Nanobody substitutions against a bacterial nucleotidyltransferase domain

The target is a bacterial polymerase beta nucleotidyltransferase domain-containing protein, possibly just one domain of it: MLQLREQDRHTLQATLARFPEVRRAWVFGSRAAGRARRASDIDLAIEAPALAPARWHDLIEALEQAPVIYRLDVIHLDTLDDPVLKQAILHNRTPL

The starting design is a 112-residue nanobody: EVQLVESGGGLVQAGGSLRLSCVASGIDFDADKMAWYRQPPGNERDWVATIDGDLTFYADSVKGRFTVSRDNAKNTLYLQMNSLEPEDTATYYCWDSDNYIWGQGTLVTVSS

A model of the two together, with the target as the first chain:
């Protein structure tokens, strides 16, 4: 069900691995549901309950510099303040 | 009390091979996301490899030379390191992402 190029998956995993605070990374939205179009954004939910706000900024900066041509839409799952969206992600997500 | 204990480090000549082991106790890790990191002397800890279920991922610097695997019956994670280079010299650490636990490290020294 995960619609992501192997190269992009590897690049994202390598980038996130610089941050051991990341417990899990999830893909959600159209790419997790198998409905992605060619230009679809990559929606990421990051599970990192111990990640400090300053480290979150560093993680976002690292992802922005990663050589992935698609736009990344990144959410810190543990601090997400929208319960409807959080439940939608938890229901329809795939491990990165 | 969950512990990860690495072993198998040592001195090896460039071009040689070495197999590291990480034994978990106090948990069954067969569903856990596990990884190897290394810290070269005087440097920060760098990611080496990750195993998550059947999926494996490698840092570019080790891809094709290193293989991460696990034996769930023995509760053991492995890192097979081939074609070792002096730049691979580091303390190697086992990491359990789900339990947030580091091992204590095992030193690998690659001499020319």
């Amino acid at each position: 069900m995960l619609q992501l190029r192997e190269q992009d998956r590897h690049t994202l995993q390598a980038t996130l691995a610089r941050f051991p605070e990341v417990r899990r990374a999830w893909v959600f939205g159209s790419r997790a549901a198998g409905r992605a179009r060619r230009a679809s954004d990559i929606d990421l939910a990051i599970e990192a309950p111990a990640l400090a706000p300053a480290r979150w900024h560093d993680l976002i900066e690292a992802l922005e510099q990663a050589p992935v041509i698609y736009r990344l839409d990144v959410i810190h799952l543990d601090t997400l303040d929208d319960p409807v969206l959080k439940q939608a992600i938890l229901h329809n997500r795939t491990p990165l | 009390e969950v512990q990860l204990v690495e072993s198998g480090g040592g001195l090896v000549q460039a071009g040689g091979s070495l197999r590291l082991s990480c034994v978990a106790s106090g948990i069954d890790f067969d569903a856990d996301k596990m990884a190897w990191y290394r810290q070269p002397p005087g440097n920060e800890r760098d990611w080496v490899a990750t195993i998550d279920g059947d999926l494996t991922f490698y840092a570019d610097s080790v891809k094709g030379r290193f293989t991460v695997s696990r034996d769930n019956a023995k509760n053991t994670l492995y890192l097979q390191m081939n074609s070792l280079e002096p730049e691979d010299t580091a303390t190697y650490y086992c990491w359990d992402s789900d339990n947030y636990i580091w091992g204590q490290g095992t030193l690998v020294t690659v001499s020319s």

Residues are numbered sequentially along each chain, not by an antibody scheme. All structures and effects on binding here are computed, not measured.

The nanobody lies across a target helix, the following loop and a strand. Its W47 and F57 rest on the helix, Y37, W95 and W102 surround the loop's P20, and Y100 lies against the target's E21 and R23. Binder D52 and D98 form salt bridges with R24 on the strand. Each design is made from, and compared with, the best so far, called the reference.

1. What do D32Y in CDR1 and D98E in CDR3 do together? Prediction: a large loss. Binder D32 only grazes target R24, while D98 pairs with its charge. With a bulky ring and a longer acid in their places, no reliable binding arrangement emerges, and the blame cannot be divided.

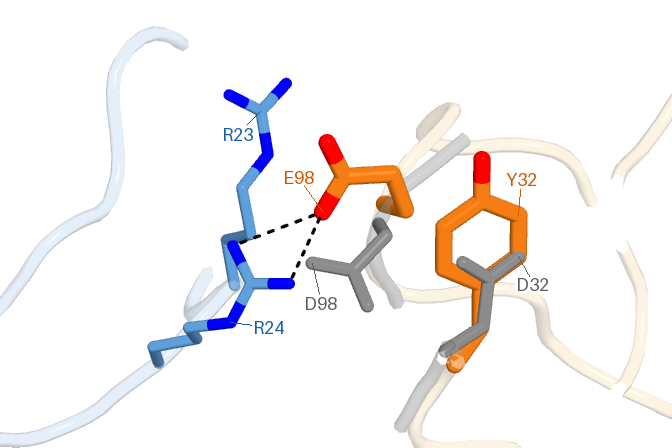
D32Y and D98E near target R23 and R24, with old side chains gray, new ones orange and target residues blue. Dashes in these pictures mark polar contacts in a single prediction; a bond that most other predictions lack is treated as absent in the text.

2. What if K33R in CDR1 accompanies D32Y and D98E? Prediction: binding is reduced. Y32 finds no lasting partner and E98 bridges to target R24, but D52 loses its bridge. Where K33 hardly reached the target, R33 hydrogen-bonds to the backbone of L16, F19 and V22, which may explain the milder loss than in design 1.

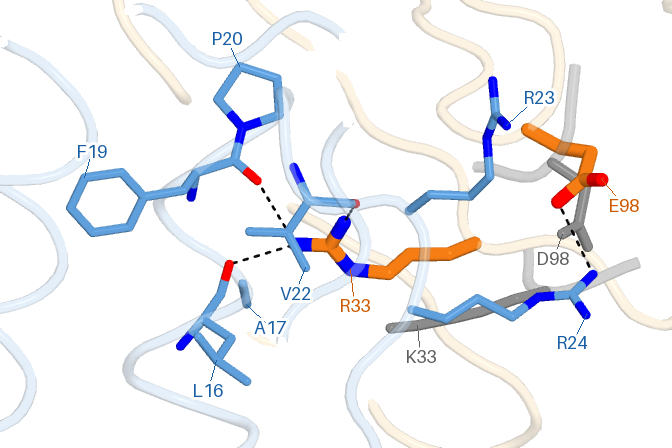
K33R and D98E with the target segment from L16 to R24.

3. How does K33R fare alone? Prediction: it is harmless, with binding about unchanged. The arginine hydrogen-bonds to the backbone of target V22 and leans on R24, but the added contact brings no clear advantage. The starting design remains the reference.

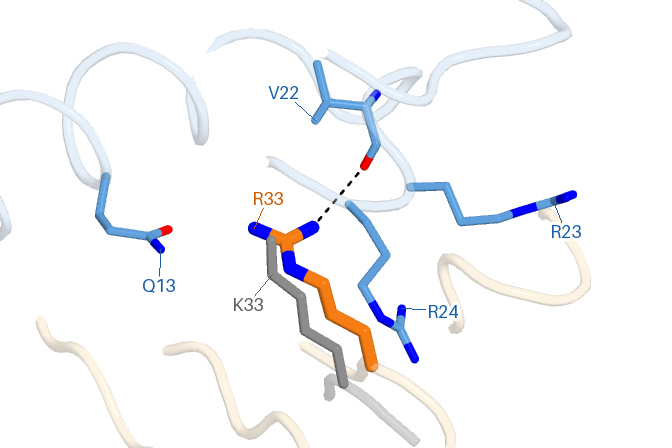
K33R with target Q13, V22, R23 and R24.

4. What is the effect of D98S? Prediction: the effect is negative. S98 makes a backbone hydrogen bond with target R23, but a neutral serine cannot keep the salt bridge to R24, and D52's bridge goes too. New contacts from binder K33, W47 and F57 do not compensate, suggesting that this basic patch favors an acid.

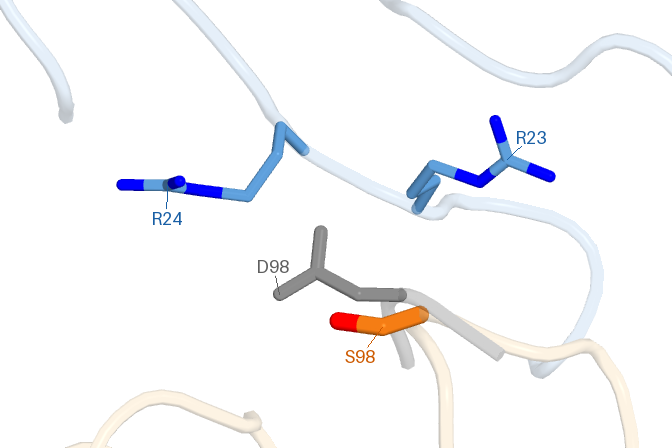
D98S beside target R23 and R24.

5. What follows from A31D in CDR1, D52I in CDR2 and Y100A in CDR3? Prediction: binding is greatly reduced. In the reference, A31 has a backbone hydrogen bond with target R24, D52 pairs with that arginine, and Y100 covers E21, R23 and A50. The variant has no dependable placement; lost charge pairing or lost packing could contribute.

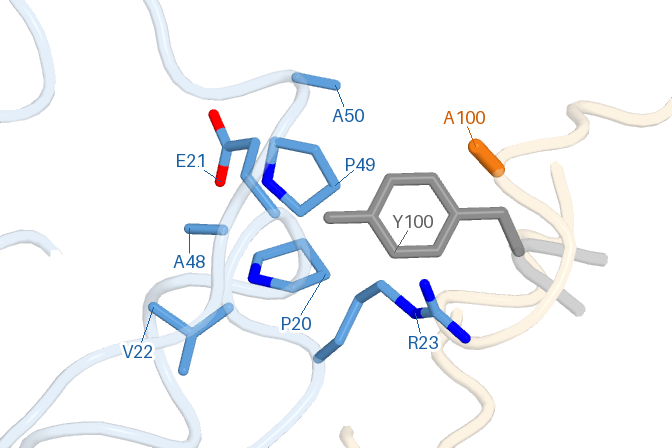
Y100A with target P20 to R23 and A48 to A50.

6. How does W95I in CDR3 affect the design? Prediction: it is very harmful. Tryptophan lies against target P20, and with isoleucine the complex becomes uncertain. Proline rings stack well on aromatic faces, which a smaller, branched side chain probably cannot replace.

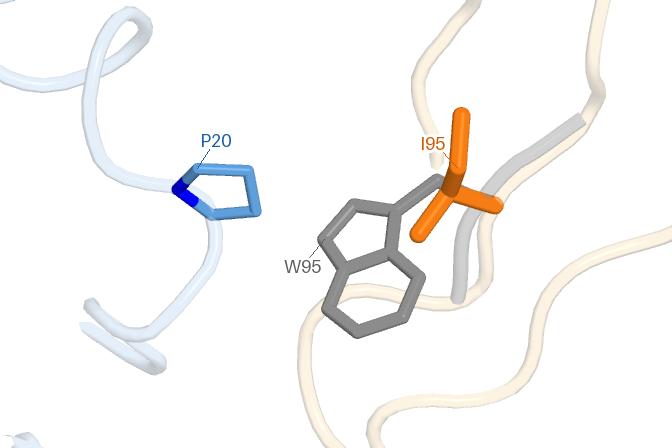
W95I overlaid on the earlier pose, beside target P20.

7. What happens when K33R is combined with S97Y and D98E in CDR3? Prediction: a gain. S97 scarcely met the target, whereas Y97 lies against P20 and R23 and makes a backbone hydrogen bond with R23. R33 bonds to target Q13 and the R23 backbone, and E98 forms its salt bridge with R23. The added aromatic surface plausibly helps, though it is not tested alone. All three substitutions enter the new reference.

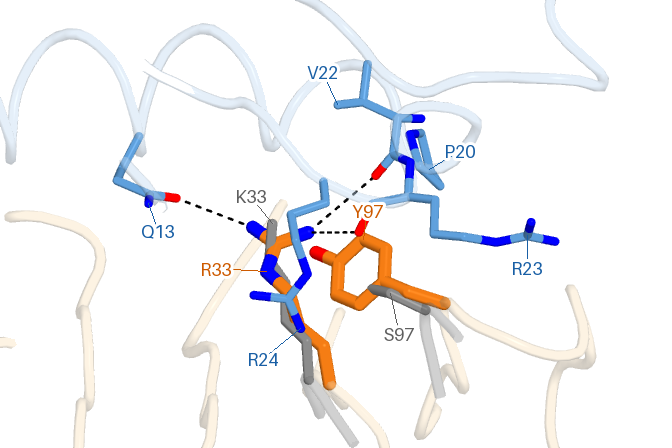
K33R and S97Y with target Q13, P20 and V22 to R24.

8. What comes of D52I together with E98D? Prediction: a large loss. Isoleucine removes the acid paired with target R24, while aspartate shortens the one paired with R23. No convincing complex results, and either change could be responsible.

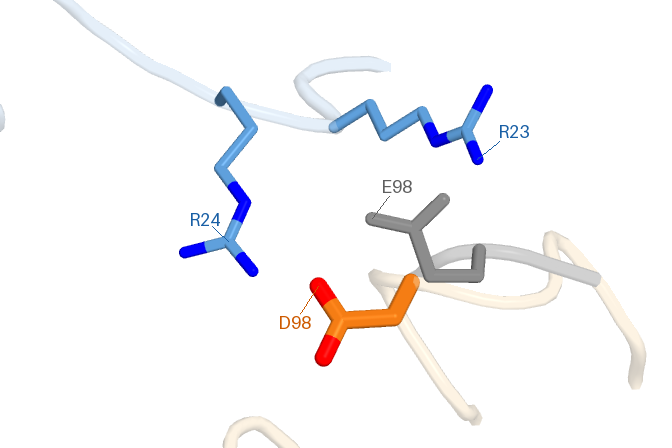
E98D near target R23 and R24.

9. What does D52E do by itself? Prediction: the effect is strongly negative. The charge is retained, yet the nanobody has no clear placement. In this reference, the salt bridge to target R24 may depend on aspartate's shorter reach.

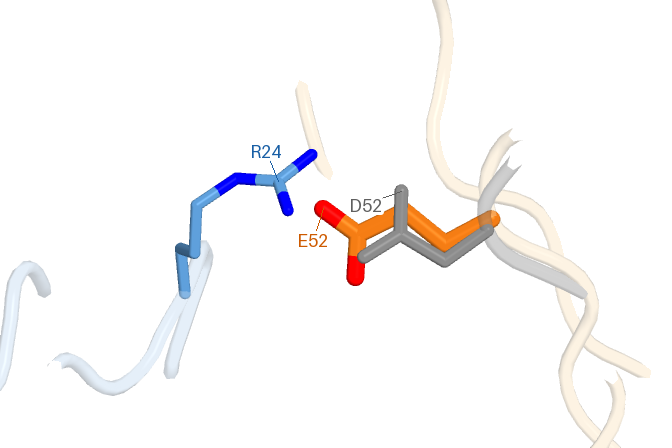
D52E overlaid on the earlier pose, beside target R24.

10. How does F57D in CDR2 fare? Prediction: binding is sharply reduced. The phenylalanine rests on target R9 and Q13, and the aspartate variant is not reliably docked. Although an acid might pair with R9, the ring's packing appears to matter more.

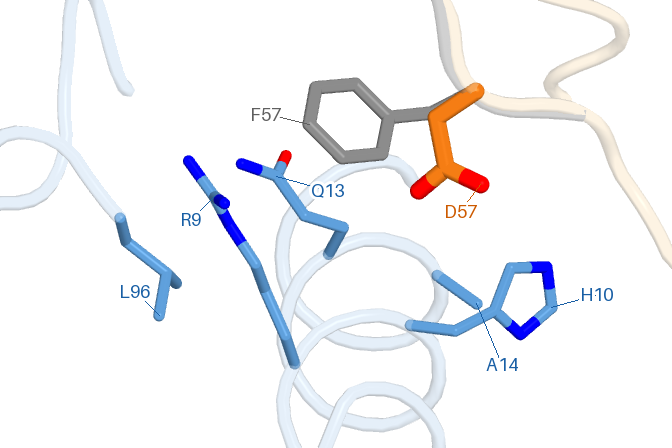
F57D overlaid on the earlier pose, with target R9, H10, Q13, A14 and L96.

11. What about F57Q? Prediction: it is very harmful. Glutamine is neutral and longer than aspartate, but again the complex is poorly defined. Unwanted charge therefore cannot explain both results; losing a flat, nonpolar surface against the helix could.

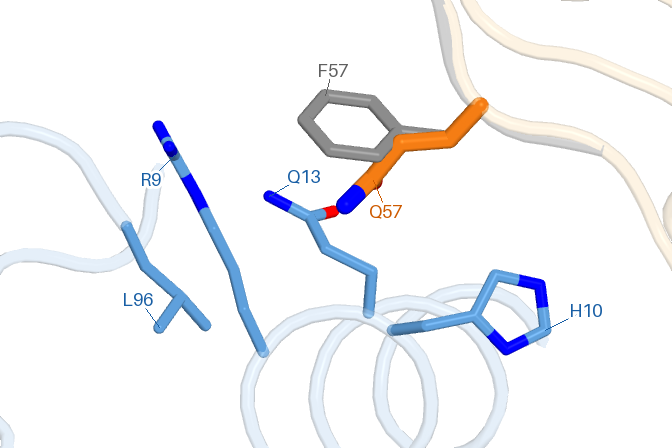
F57Q overlaid on the earlier pose, with target R9, H10, Q13 and L96.

12. What is the effect of Y100Q? Prediction: binding is improved. Glutamine still lies against target E21 and R23, but gives up P49 and A50 and hydrogen-bonds to the backbone of P20 instead of E21. The nanobody shifts, and its W47, T50 and F57 gain packing on target R18, A17 and H10. The D52–R24 bridge, R33–Q13 bond and W47–A14 contact disappear. The slimmer side chain may allow better seating on the helix. This design becomes the reference.

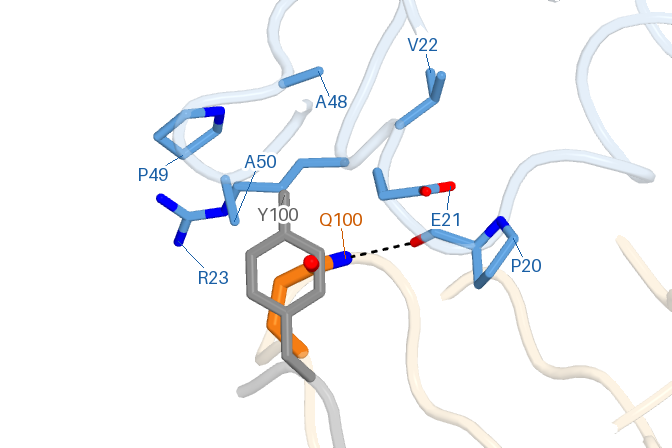
Y100Q with target P20 to R23 and A48 to A50.

13. What do D52E and T56G in CDR2 do together? Prediction: the effect is positive. D52 now only brushes target Q13, while the longer E52 hydrogen-bonds to it and packs against it. Glycine gives up threonine's faint contact with target H10 and may loosen the binder's loop. The contrast with design 9 could reflect the shifted pose, the glycine or both. The reference takes both substitutions.

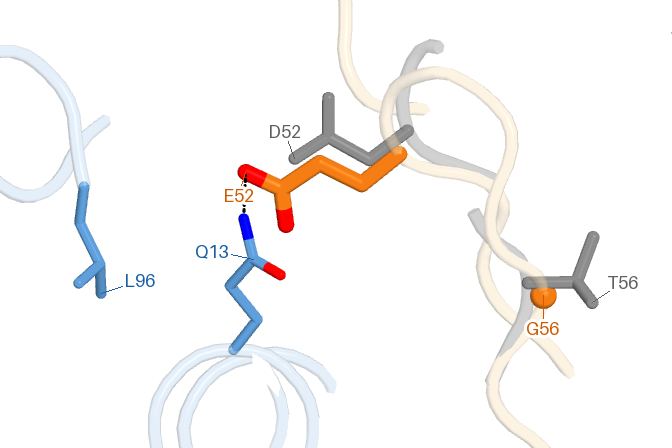
D52E and T56G with target Q13 and L96.

14. How does the design respond to R33D and Y97D? Prediction: a large loss. In the reference, R33 hydrogen-bonds to the backbone of target V22 and R23, while Y97 covers A17 and P20 and bonds to the A17 backbone. The variant lacks a trustworthy pose, perhaps because short acids can neither donate those bonds nor supply that packing.

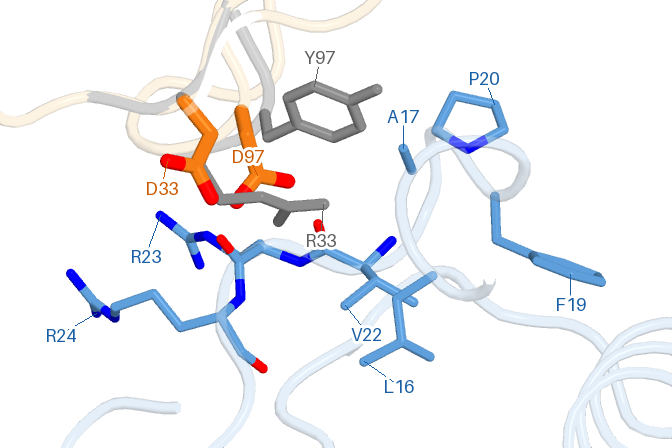
R33D and Y97D overlaid on the earlier pose, with the target segment from L16 to R24.

15. What does Y97L do? Prediction: binding is greatly reduced. Leucine is hydrophobic but has neither ring nor hydroxyl, and no settled complex is found. The site at target A17 and P20 seems to need tyrosine's shape, its hydrogen bonding or both.

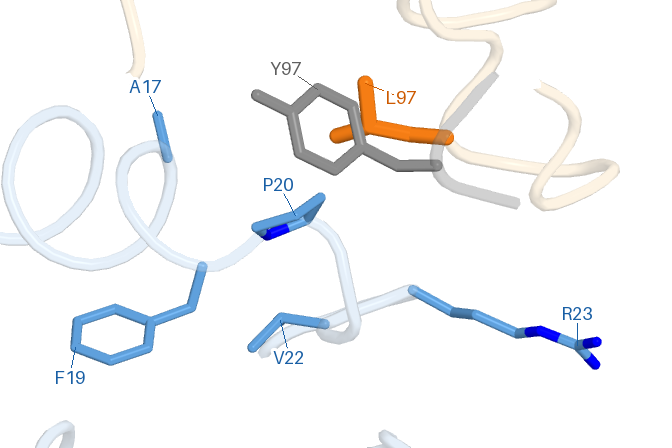
Y97L with target A17, F19, P20, V22 and R23.

16. What follows from L55Q in CDR2 with Q100N? Prediction: the pair is very harmful. A polar amide replaces the leucine resting on target H10, and the amide bonded to the P20 backbone is shortened. The docking becomes uncertain, and the separate effects are unknown.

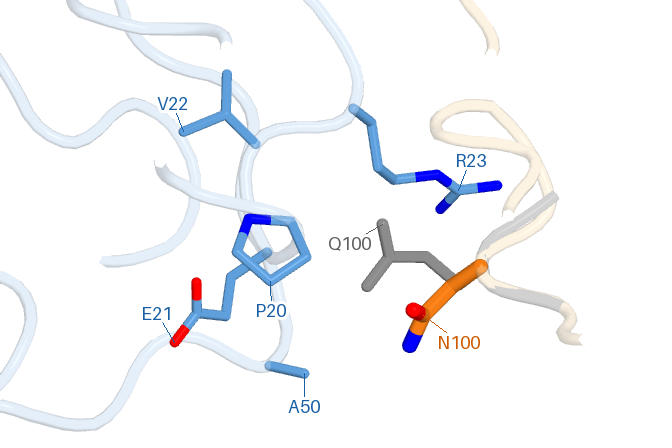
Q100N overlaid on the earlier pose, with target P20 to R23 and A50.

17. How do R33N, L55F and W95F fare together? Prediction: the effect is strongly negative. Asparagine lacks arginine's reach toward the target backbone, F55 adds bulk beside H10, and F95 lacks the ring NH with which tryptophan can bond to the P20 backbone. Any of these could explain why no credible complex appears.

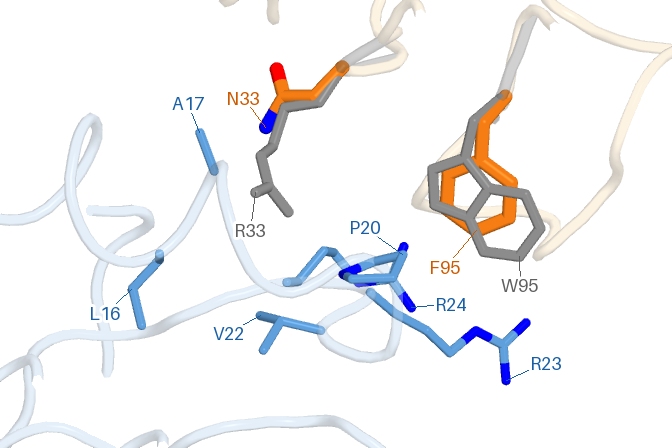
R33N and W95F overlaid on the earlier pose, with target L16, A17, P20 and V22 to R24.

Design 13 is the best overall, carrying K33R, D52E, T56G, S97Y, D98E and Y100Q. Its modelled interface is confident, and its predicted binding is far better than the starting design's.

Its sequence is: EVQLVESGGGLVQAGGSLRLSCVASGIDFDADRMAWYRQPPGNERDWVATIEGDLGFYADSVKGRFTVSRDNAKNTLYLQMNSLEPEDTATYYCWDYENQIWGQGTLVTVSS

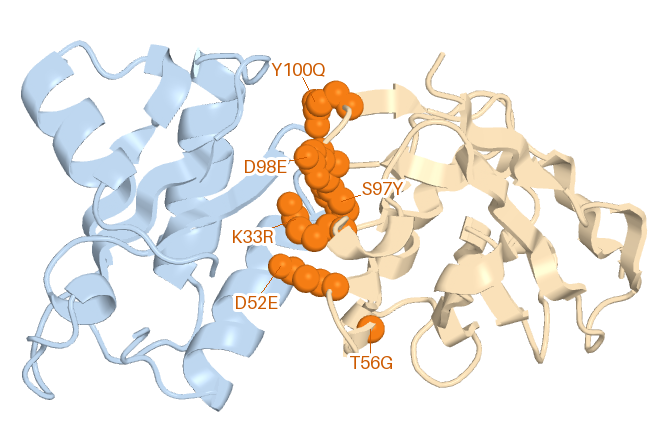
The final complex, with the target pale blue, the binder pale orange and side chains that differ from the start as orange spheres.

Against this target, the predictions favor aromatic side chains around P20 and along the helix. Binder W95 and Y97, supported by Y37, enclose the proline, while F57 covers target H10, Q13 and A14, flanked by L55 and W47. Single substitutions most firmly support W95, Y97 and F57: avoid the aliphatic replacements tried at 95 and 97 and small or polar residues at 57.

The predictions also favor an acid at binder position 98, facing target R23 and R24, and glutamine over tyrosine at 100, bonding to the loop backbone. R33 reaches the target backbone too, although it brings no gain alone. Glutamate at 52 suits target Q13 in the shifted pose with G56, but avoid assuming that it transfers to another pose, where even this conservative substitution can bring a large predicted loss.